Student: This site on gamma-glutamylcyclotransferase mixes greasy side chains with polar and charged ones across strands, loops and a short helix. How does a 64-residue minibinder cover the greasy parts without stranding polar groups away from water?

The target sequence is MLQSLVSSSSRLPLNSMHQAMSFFYYFAFGSNLLGDRIRYRQKGAEYDCNGKLDNFRLEFANYSERWQGALATIKEAEGKEVWGCVWKMPNEYSDSLDEQEFGYHRLMVPVQTPKGVITCRTYQFSDLKADPMAPSPHYKLVITEGAKENKLPADYIQKLEAIEDNGFAGAVDVDIPLLAKLNAKVDL

The starting binder is QKFSFEDMEAFLYEKDGVFELLFEFKDGDEIPFNARSEAVLRQFASAYGVTEEEIDEMIEEVRQ

Predicted structure:
Amino acid sequence: MLQSLVSSSSRLPLNSMHQAMSFFYYFAFGSNLLGDRIRYRQKGAEYDCNGKLDNFRLEFANYSERWQGALATIKEAEGKEVWGCVWKMPNEYSDSLDEQEFGYHRLMVPVQTPKGVITCRTYQFSDLKADPMAPSPHYKLVITEGAKENKLPADYIQKLEAIEDNGFAGAVDVDIPLLAKLNAKVDL
Amino acid sequence: QKFSFEDMEAFLYEKDGVFELLFEFKDGDEIPFNARSEAVLRQFASAYGVTEEEIDEMIEEVRQ
């Protein structure tokens, strides 16, 4: 029986497909949780809301020489969740965001928000078989401070803080004010 | 495999344990999803109002 299914109701998510928009929705779960980080190269990024992506988990796997540790990614994990921020991104930042996410590919994901489900662009590390590795204290701090400034759930922030970092004590080549003290610790 | 709905069409393929779900809307816009599990596939489909019964039928059809 090869028949088309027929539905009697609209099923579109909150961000309508037929509306022309000058921006796209971006779901951030890593360093782009921090406003000073995302706006460094995408100055017009506008915070919209917090959101939850079900059936994924946060993992650290993509080693970065710049950060001296693994970067955040997400993988499918039934029953797990990832919290993050939904940004309204002016369309002209699409290429610069792709450049910041080098080695990652775009995903479209349905993010649960207080305003309903929003279909967002996000990024996943393309090497799905990469082994997990610890982030640097610098990278972890950007994530935890971004989560705090946007007021992600307190129990989720506690989970982020509990992530073991790799203890790297040197400076990283990332110039944001949050990292100034960590980058100066090499004196000792 | 193509599945028609009032507001959209859906295309579902399965190969090597990976589902590809594509929604195509009347204005020509498309949204592709990739899922490596039924749970994630159902989550993506339900975000567009596909019922559990409808997605059960779609999966059954693709696996024939």
């Amino acid at each position: 029986m090869l028949q088309s299914l027929v539905s009697s109701s609209s099923r579109l998510p909150l961000n309508s497909m037929h509306q022309a928009m000058s921006f796209f929705y971006y779901f951030a779960f890593g360093s782009n949780l921090l406003g000073d980080r995302i706006r460094y190269r995408q100055k017009g990024a506008e915070y919209d809301c917090n959101g939850k992506l079900d059936n994924f988990r946060l993992e650290f796997a993509n080693y970065s020489e710049r950060w001296q540790g693994a970067l955040a990614t997400i993988k499918e994990a039934e029953g797990k969740e990832v919290w993050g921020c939904v940004w309204k991104m002016p369309n002209e930042y699409s290429d610069s965001l792709d450049e910041q996410e080098f080695g990652y590919h775009r995903l479209m994901v349905p993010v649960q928000t207080p305003k309903g489900v929003i279909t967002c662009r996000t990024y996943q590390f393309s090497d799905l078989k990469a082994d997990p590795m610890a982030p640097s204290p610098h990278y972890k701090l950007v994530i935890t401070e971004g989560a705090k400034e946007n007021k992600l759930p307190a129990d989720y922030i506690q989970k982020l803080e509990a992530i073991e970092d790799n203890g790297f004590a040197g400076a990283v080549d990332v110039d944001i004010p949050l990292l100034a003290k960590l980058n100066a610790k090499v004196d000792l | 495999q193509k599945f028609s709905f009032e507001d959209m069409e859906a295309f579902l393929y399965e190969k090597d344990g990976v589902f590809e779900l594509l929604f195509e809307f009347k204005d020509g816009d498309e949204i592709p999803f990739n899922a490596r599990s039924e749970a994630v596939l159902r989550q993506f489909a339900s975000a567009y109002g596909v019922t559990e019964e409808e997605i059960d039928e779609m999966i059954e059809e693709v696996r024939q």

Tutor: We can examine that through replacements in the binder, comparing each mutant with the incumbent, the best design so far. Every structure and change in binding here is predicted, and none is measured.

Student: Is the M58L mutant predicted to bind less well than the starting design?

Tutor: No, better binding is predicted, and it becomes the incumbent. In the binder's second helix, M58 lies against target L5, whereas L58 meets target V6. Leucine is branched and less flexible, so it may settle more cheaply against this strand. The pose also shifts, bringing binder Y13 onto target Q3 and taking binder F25 off target L12, so the benefit need not be local.

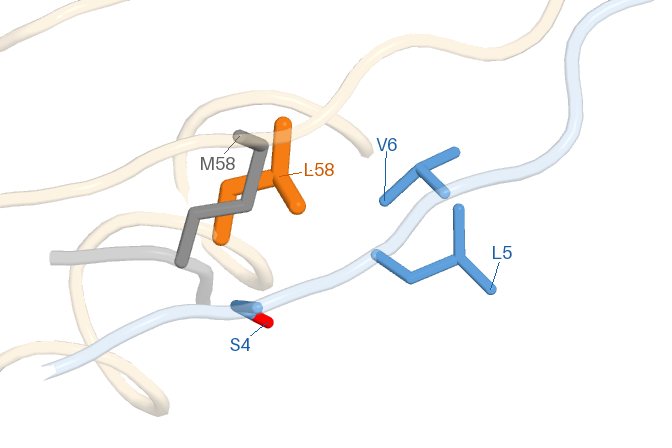
M58L beside target S4, L5 and V6, with the old side chain gray, the new one orange and target residues blue. Throughout, dashed lines are the polar contacts of just the one model drawn; the description keeps to bonds found in a majority of the models.

Student: Sort A35S into one of three predicted bins: stronger binder, weaker binder or no change.

Tutor: Much weaker, by prediction. A35, in the binder's third strand, only grazes target E76, and the serine mutant has no reliable pose. So slight a contact doesn't explain this. Perhaps the hydroxyl disturbs the adjoining binder loop, where R36 and S37 hydrogen-bond to that glutamate.

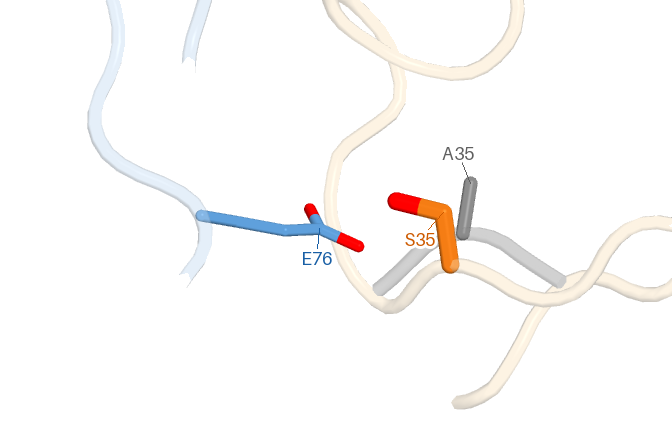
A35S near target E76, with the mutant laid onto the earlier design's pose.

Student: Would swapping the incumbent for the E6K mutant improve our hit?

Tutor: No, the prediction is a lateral change, so E6 stays. This loop glutamate has no lasting contact with the target, and lysine merely brushes target S9. Tolerating a charge reversal suggests that the position mostly faces water.

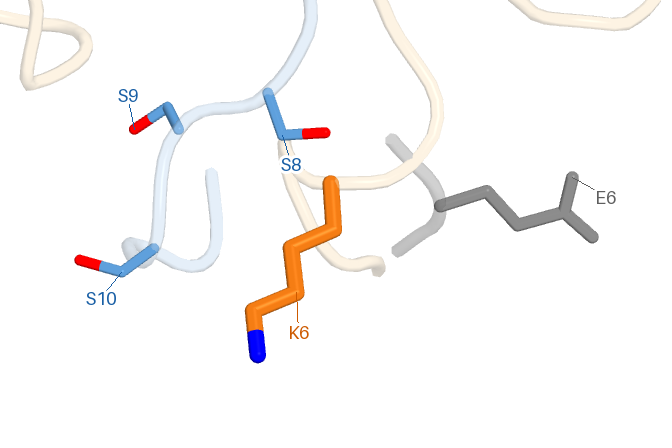
E6K near target S8, S9 and S10, with the old binder laid onto the new pose.

Student: Is A39V predicted to render the binder less effective?

Tutor: No, it is predicted to be more effective, and V39 joins L58 in the incumbent. In the binder's first helix, alanine rests on target E78, while valine also reaches target N55. Its extra methyl groups plausibly cover more of these polar residues' carbon portions. The pose moves as well, adding backbone hydrogen bonds from binder Q1 and S4 to target S4 and S7, respectively.

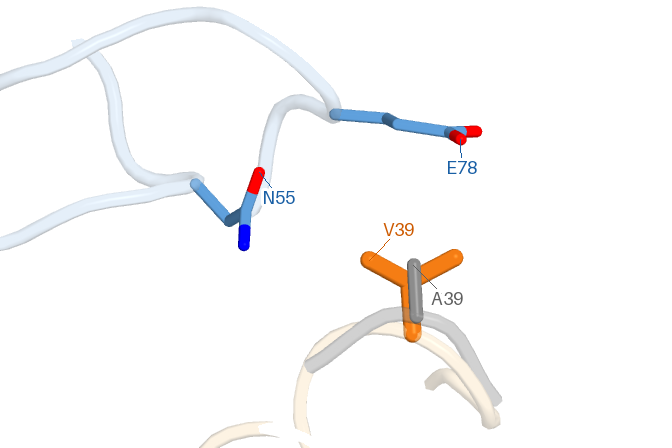
A39V beside target N55 and E78.

Student: Would P32L strengthen the binder's modelled grip?

Tutor: No, predicted binding stays roughly where it was, and P32 is retained. Either residue in this third-strand position only skims target M108. The pose adjusts, with binder I31 trading target M17 for T119, but the leucine finds no real surface to cover.

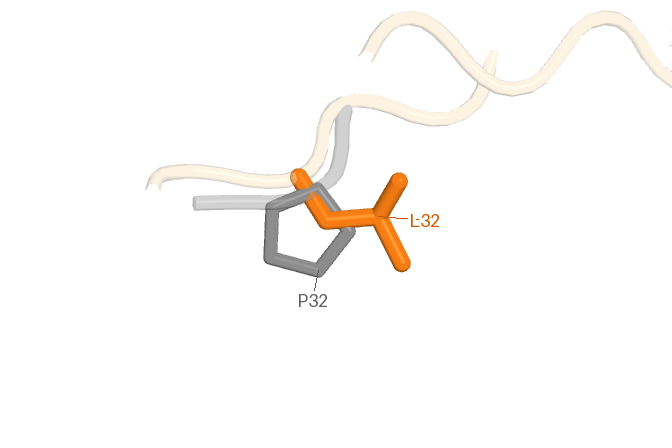
P32L, with no target residue close enough to be drawn.

Student: Is the V39P mutant expected to bind less well than the incumbent?

Tutor: No, comparable binding is expected, and valine stays. Proline keeps the contact with target E78 but gives up target N55, and binder S4 loses its backbone bond to target S7. Neither therefore looks essential. Proline is often tolerated near the start of a helix, and like valine it offers more carbon than alanine.

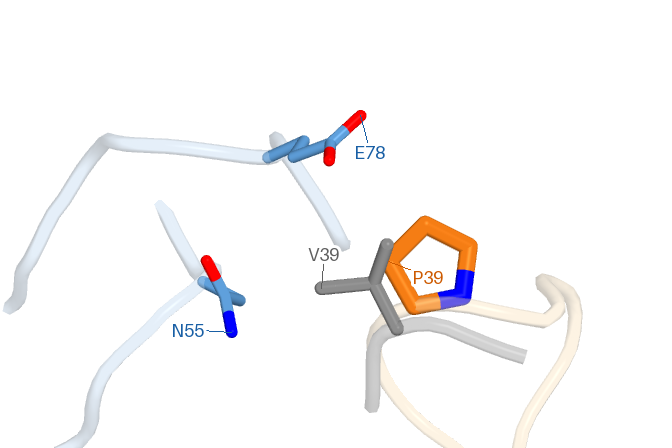
V39P beside target N55 and E78.

Student: Which bin takes L12E: stronger, weaker or unchanged?

Tutor: Weaker, and the predicted loss is large. L12, in the binder's first strand, shares a backbone hydrogen bond with target Q3, while the mutant yields no trustworthy pose. Glutamate has the same backbone groups, so I infer an indirect effect: a charge in place of a greasy side chain may unsettle the strand that presents them.

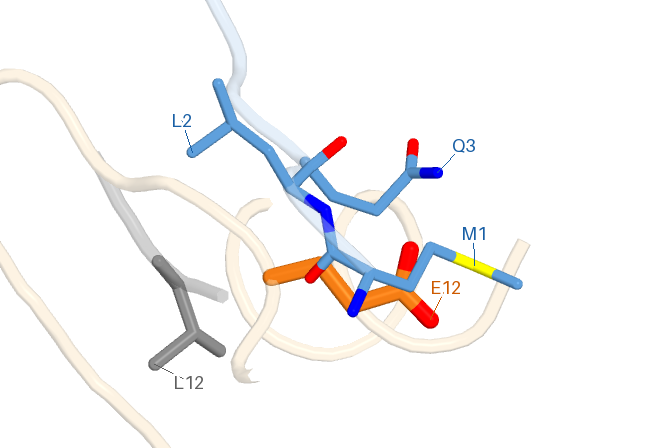
L12E near target M1, L2 and Q3, with the mutant laid onto the earlier design's pose.

Student: Would trading the incumbent for F44H improve our hit?

Tutor: No, a severe setback is predicted. From the binder's first helix, F44 lies against target F56 and P110. Histidine keeps only P110, and the pose shifts, costing the backbone bonds of binder Q1 and S4. A smaller, more polar ring probably suits this hydrophobic patch poorly.

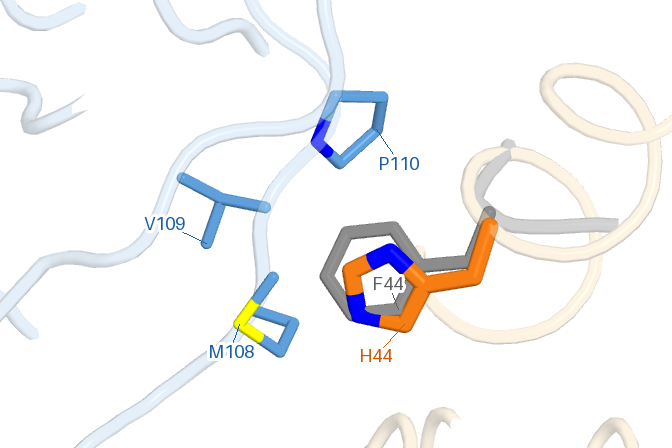
F44H near target M108, V109 and P110, with the old binder laid onto the new pose.

Student: Are S4R, F44Y and A47I together expected to make the binder less effective?

Tutor: No, more effective in the prediction, and all three enter the incumbent. In the first helix, I47 keeps alanine's contact with target P110 and extends to V117, a natural partner for a branched hydrocarbon. Y44 holds target P110 but leaves F56, so losing F56 is unlikely to be histidine's whole problem. In the opening loop, R4 gives up serine's backbone bond to target S7 and just grazes N15. The added hydrophobic contact is an attractive explanation, but no single replacement can claim the gain.

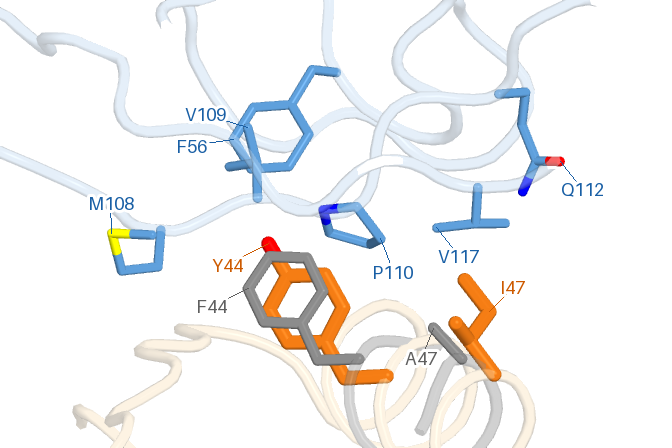
F44Y and A47I among target F56, P110 and V117.

Student: Would R4S, D27N and Y44F together tighten the predicted grip?

Tutor: No, computed binding hardly moves, so the incumbent stands. S4 has no persistent target contact, and N27 loses the hydrogen bond that the loop aspartate makes to target H18. F44 regains target F56 alongside P110. These effects may cancel. Still, the mutant keeps I47 and holds its level without R4 or Y44, which hints that isoleucine matters.

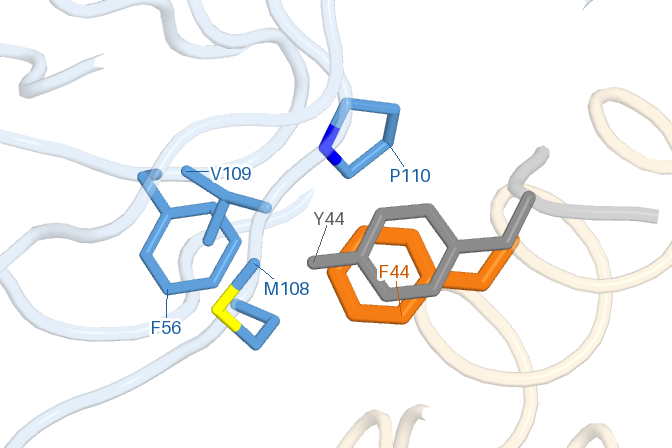
Y44F beside target F56, M108, V109 and P110.

Student: Would a mutant with F11Y, D27N and Y44F be predicted to bind less well?

Tutor: Yes, far weaker binding is predicted. F11, in the binder's first strand, rests on target L5, but Y11 makes no stable contact. N27 again lets go of target H18, and F44 meets target F56 and L107 in a shifted pose, while binder M8 and F23 leave target L14. Suspicion falls on F11Y, whose hydroxyl may be unwelcome in greasy surroundings, since the other replacements were just tolerated. They were accompanied by R4S then, however, so it isn't isolated.

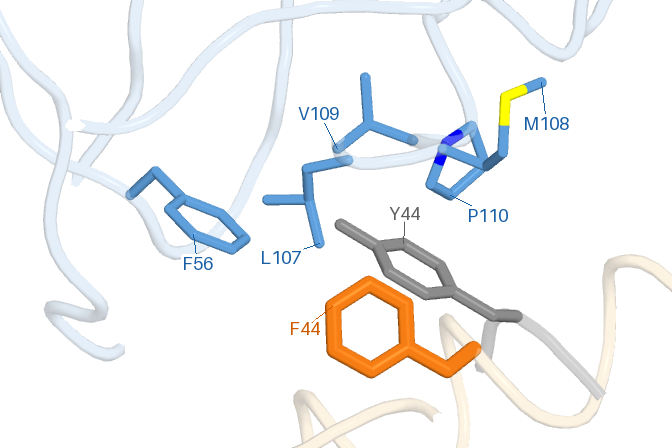
Y44F beside target F56, L107 and P110.

Student: How would you sort F5G: stronger, weaker or no change?

Tutor: Far weaker, as modelled. By now F5, in the binder's opening loop, lies against target S10, L14, N15 and H18 and makes a backbone hydrogen bond to S10. Glycine keeps none of this, and binder Y48 loses target P13. The ring likely anchors the loop against the target's short helix, while glycine removes that surface and loosens the backbone.

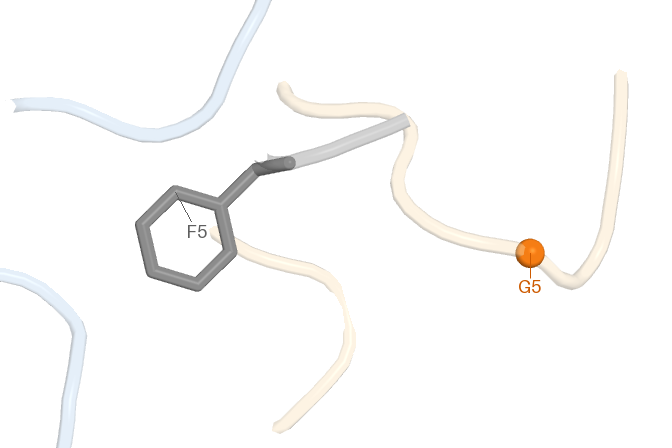
F5G, with the old binder laid onto the new pose and no target residue close enough to be drawn.

Student: Would switching to A10E improve our hit?

Tutor: No, it is a predicted setback. A10, in the first strand, makes a backbone hydrogen bond with target V6, and glutamate holds no steady contact. The pose shifts, and binder M8 and F23 come off target L14. A long, charged side chain may interfere with the close approach that strand pairing needs.

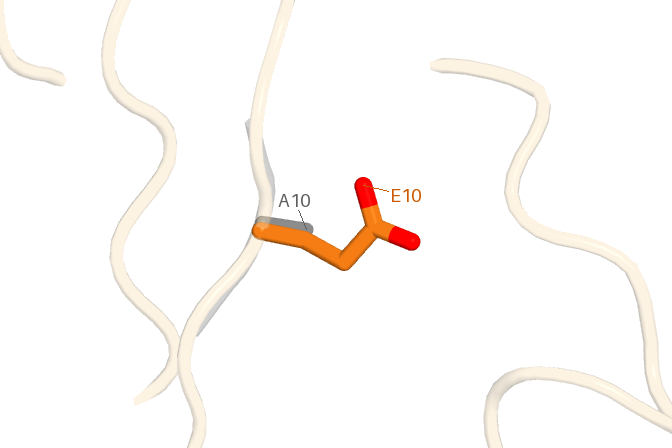
A10E, with the old binder laid onto the new pose and no target residue near enough to show.

Student: Is L58M predicted to leave the binder less effective?

Tutor: Yes, much less effective by prediction. L58 now sits against target S4, L5 and V6, whereas methionine scarcely reaches L5. Binder contacts with target L14 and N15 also drop away. This agrees with the earlier forward replacement and suggests that leucine's branched shape matters, beyond simply being hydrophobic.

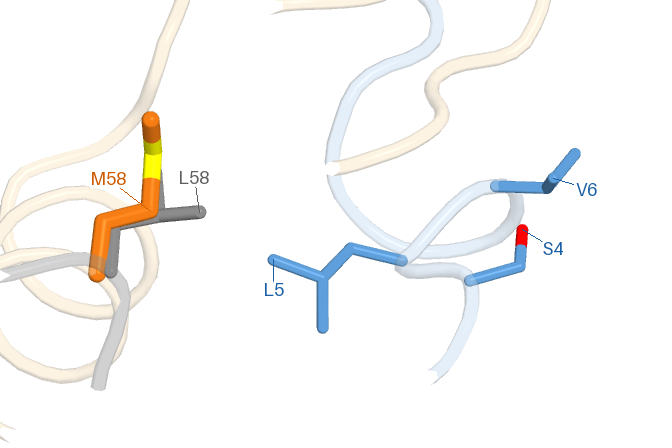
L58M beside target S4, L5 and V6.

Student: Would E6D, Y48F and V62L together strengthen the computed grip?

Tutor: No, they are predicted to weaken it. Y48, in the first helix, lies against target P13, L14 and P110 and hydrogen-bonds to T119. Phenylalanine cannot make that bond and only brushes its neighbours on the target. Loop position 6 stays marginal, moving from target S9 and S10 to R11. In the second helix, V62 grazes target M1 and L2, while L62 settles on Q3. The missing hydroxyl is the likeliest cause, though the replacements aren't separated.

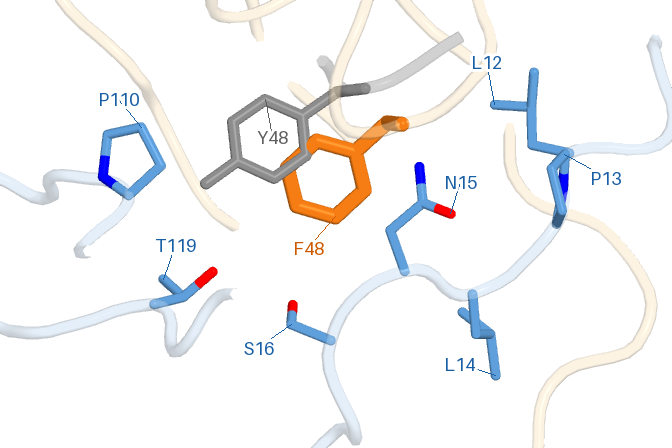
Y48F among target P13, L14, P110 and T119.

Student: Is weaker binding expected from I47L?

Tutor: Yes, much weaker binding is predicted. Isoleucine spans target P110 and V117, but leucine keeps only P110, as alanine did. Binder D27 also loses its bond to target H18. The two side chains are isomers, so the position of the branch probably decides whether V117 is reached.

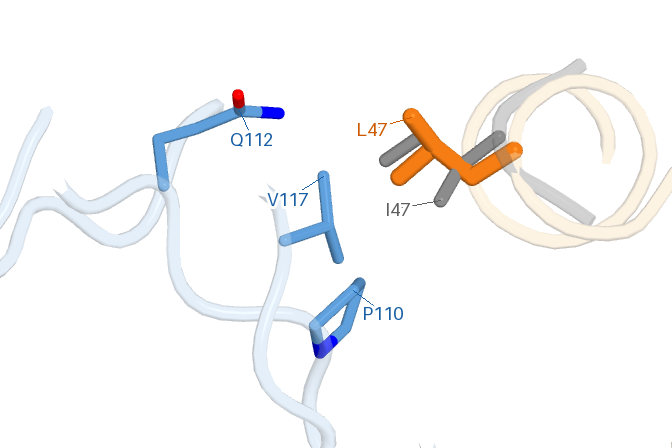
I47L beside target P110, Q112 and V117.

Student: And which bin for E14G: stronger, weaker or unchanged?

Tutor: Weaker, by a wide predicted margin. Both residues, in the binder's first strand, hardly touch target M1, so the contacts don't explain it. The pose shifts, and glycine may destabilize a strand that needs to stay ordered.

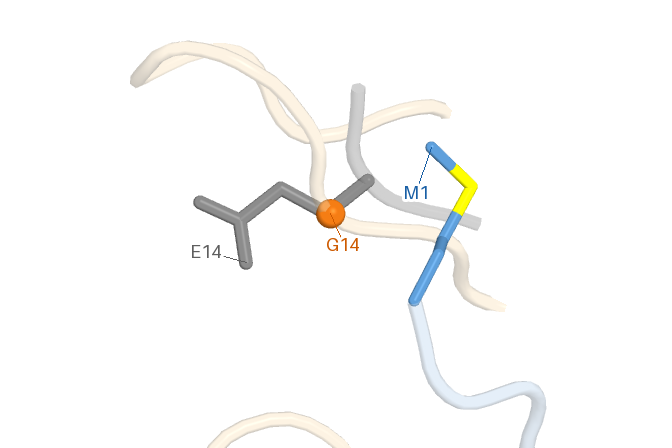
E14G near target M1.

Student: Which design comes out best overall?

Tutor: The incumbent carrying S4R, A39V, F44Y, A47I and M58L. It is predicted to bind far better than the start, with a confidently modelled interface.

Its sequence is QKFRFEDMEAFLYEKDGVFELLFEFKDGDEIPFNARSEVVLRQYASIYGVTEEEIDELIEEVRQ

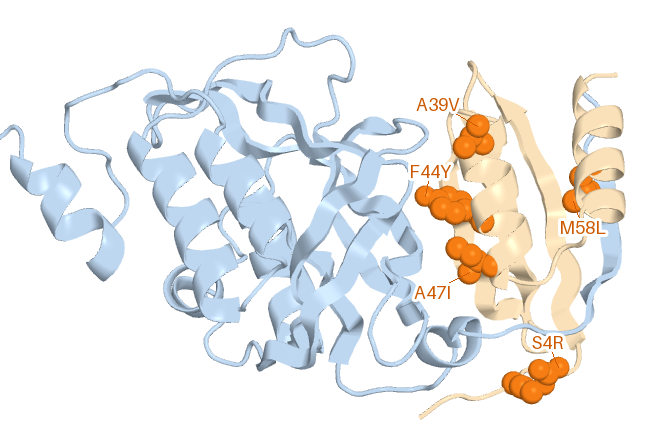
The whole final complex, with the target pale blue, the binder pale orange and side chains that differ from the start as orange spheres.

Student: What does this target want from a binder?

Tutor: The predictions favor well-shaped hydrophobic side chains on three surfaces. Along the target's opening strand, keep leucine at binder position 58 and probably phenylalanine at 11, with A10 free to pair its backbone with target V6. Against the helix around target L14, keep a large anchor such as binder F5. Over target P110, the preferences are phenylalanine or tyrosine at binder position 44, isoleucine at 47 to reach target V117, and probably tyrosine at 48 to bond with target T119.

At the polar edge, binder R36 and S37 hold target E76 in the model, and valine or proline serves at binder position 39. Positions 6 and 32 appear more forgiving.

The predictions argue against glutamate at binder positions 10 and 12, glycine at 5 and 14, serine at 35 and histidine at 44. They also warn against treating similar side chains as interchangeable: position 58 favors leucine over methionine, while position 47 favors isoleucine over leucine.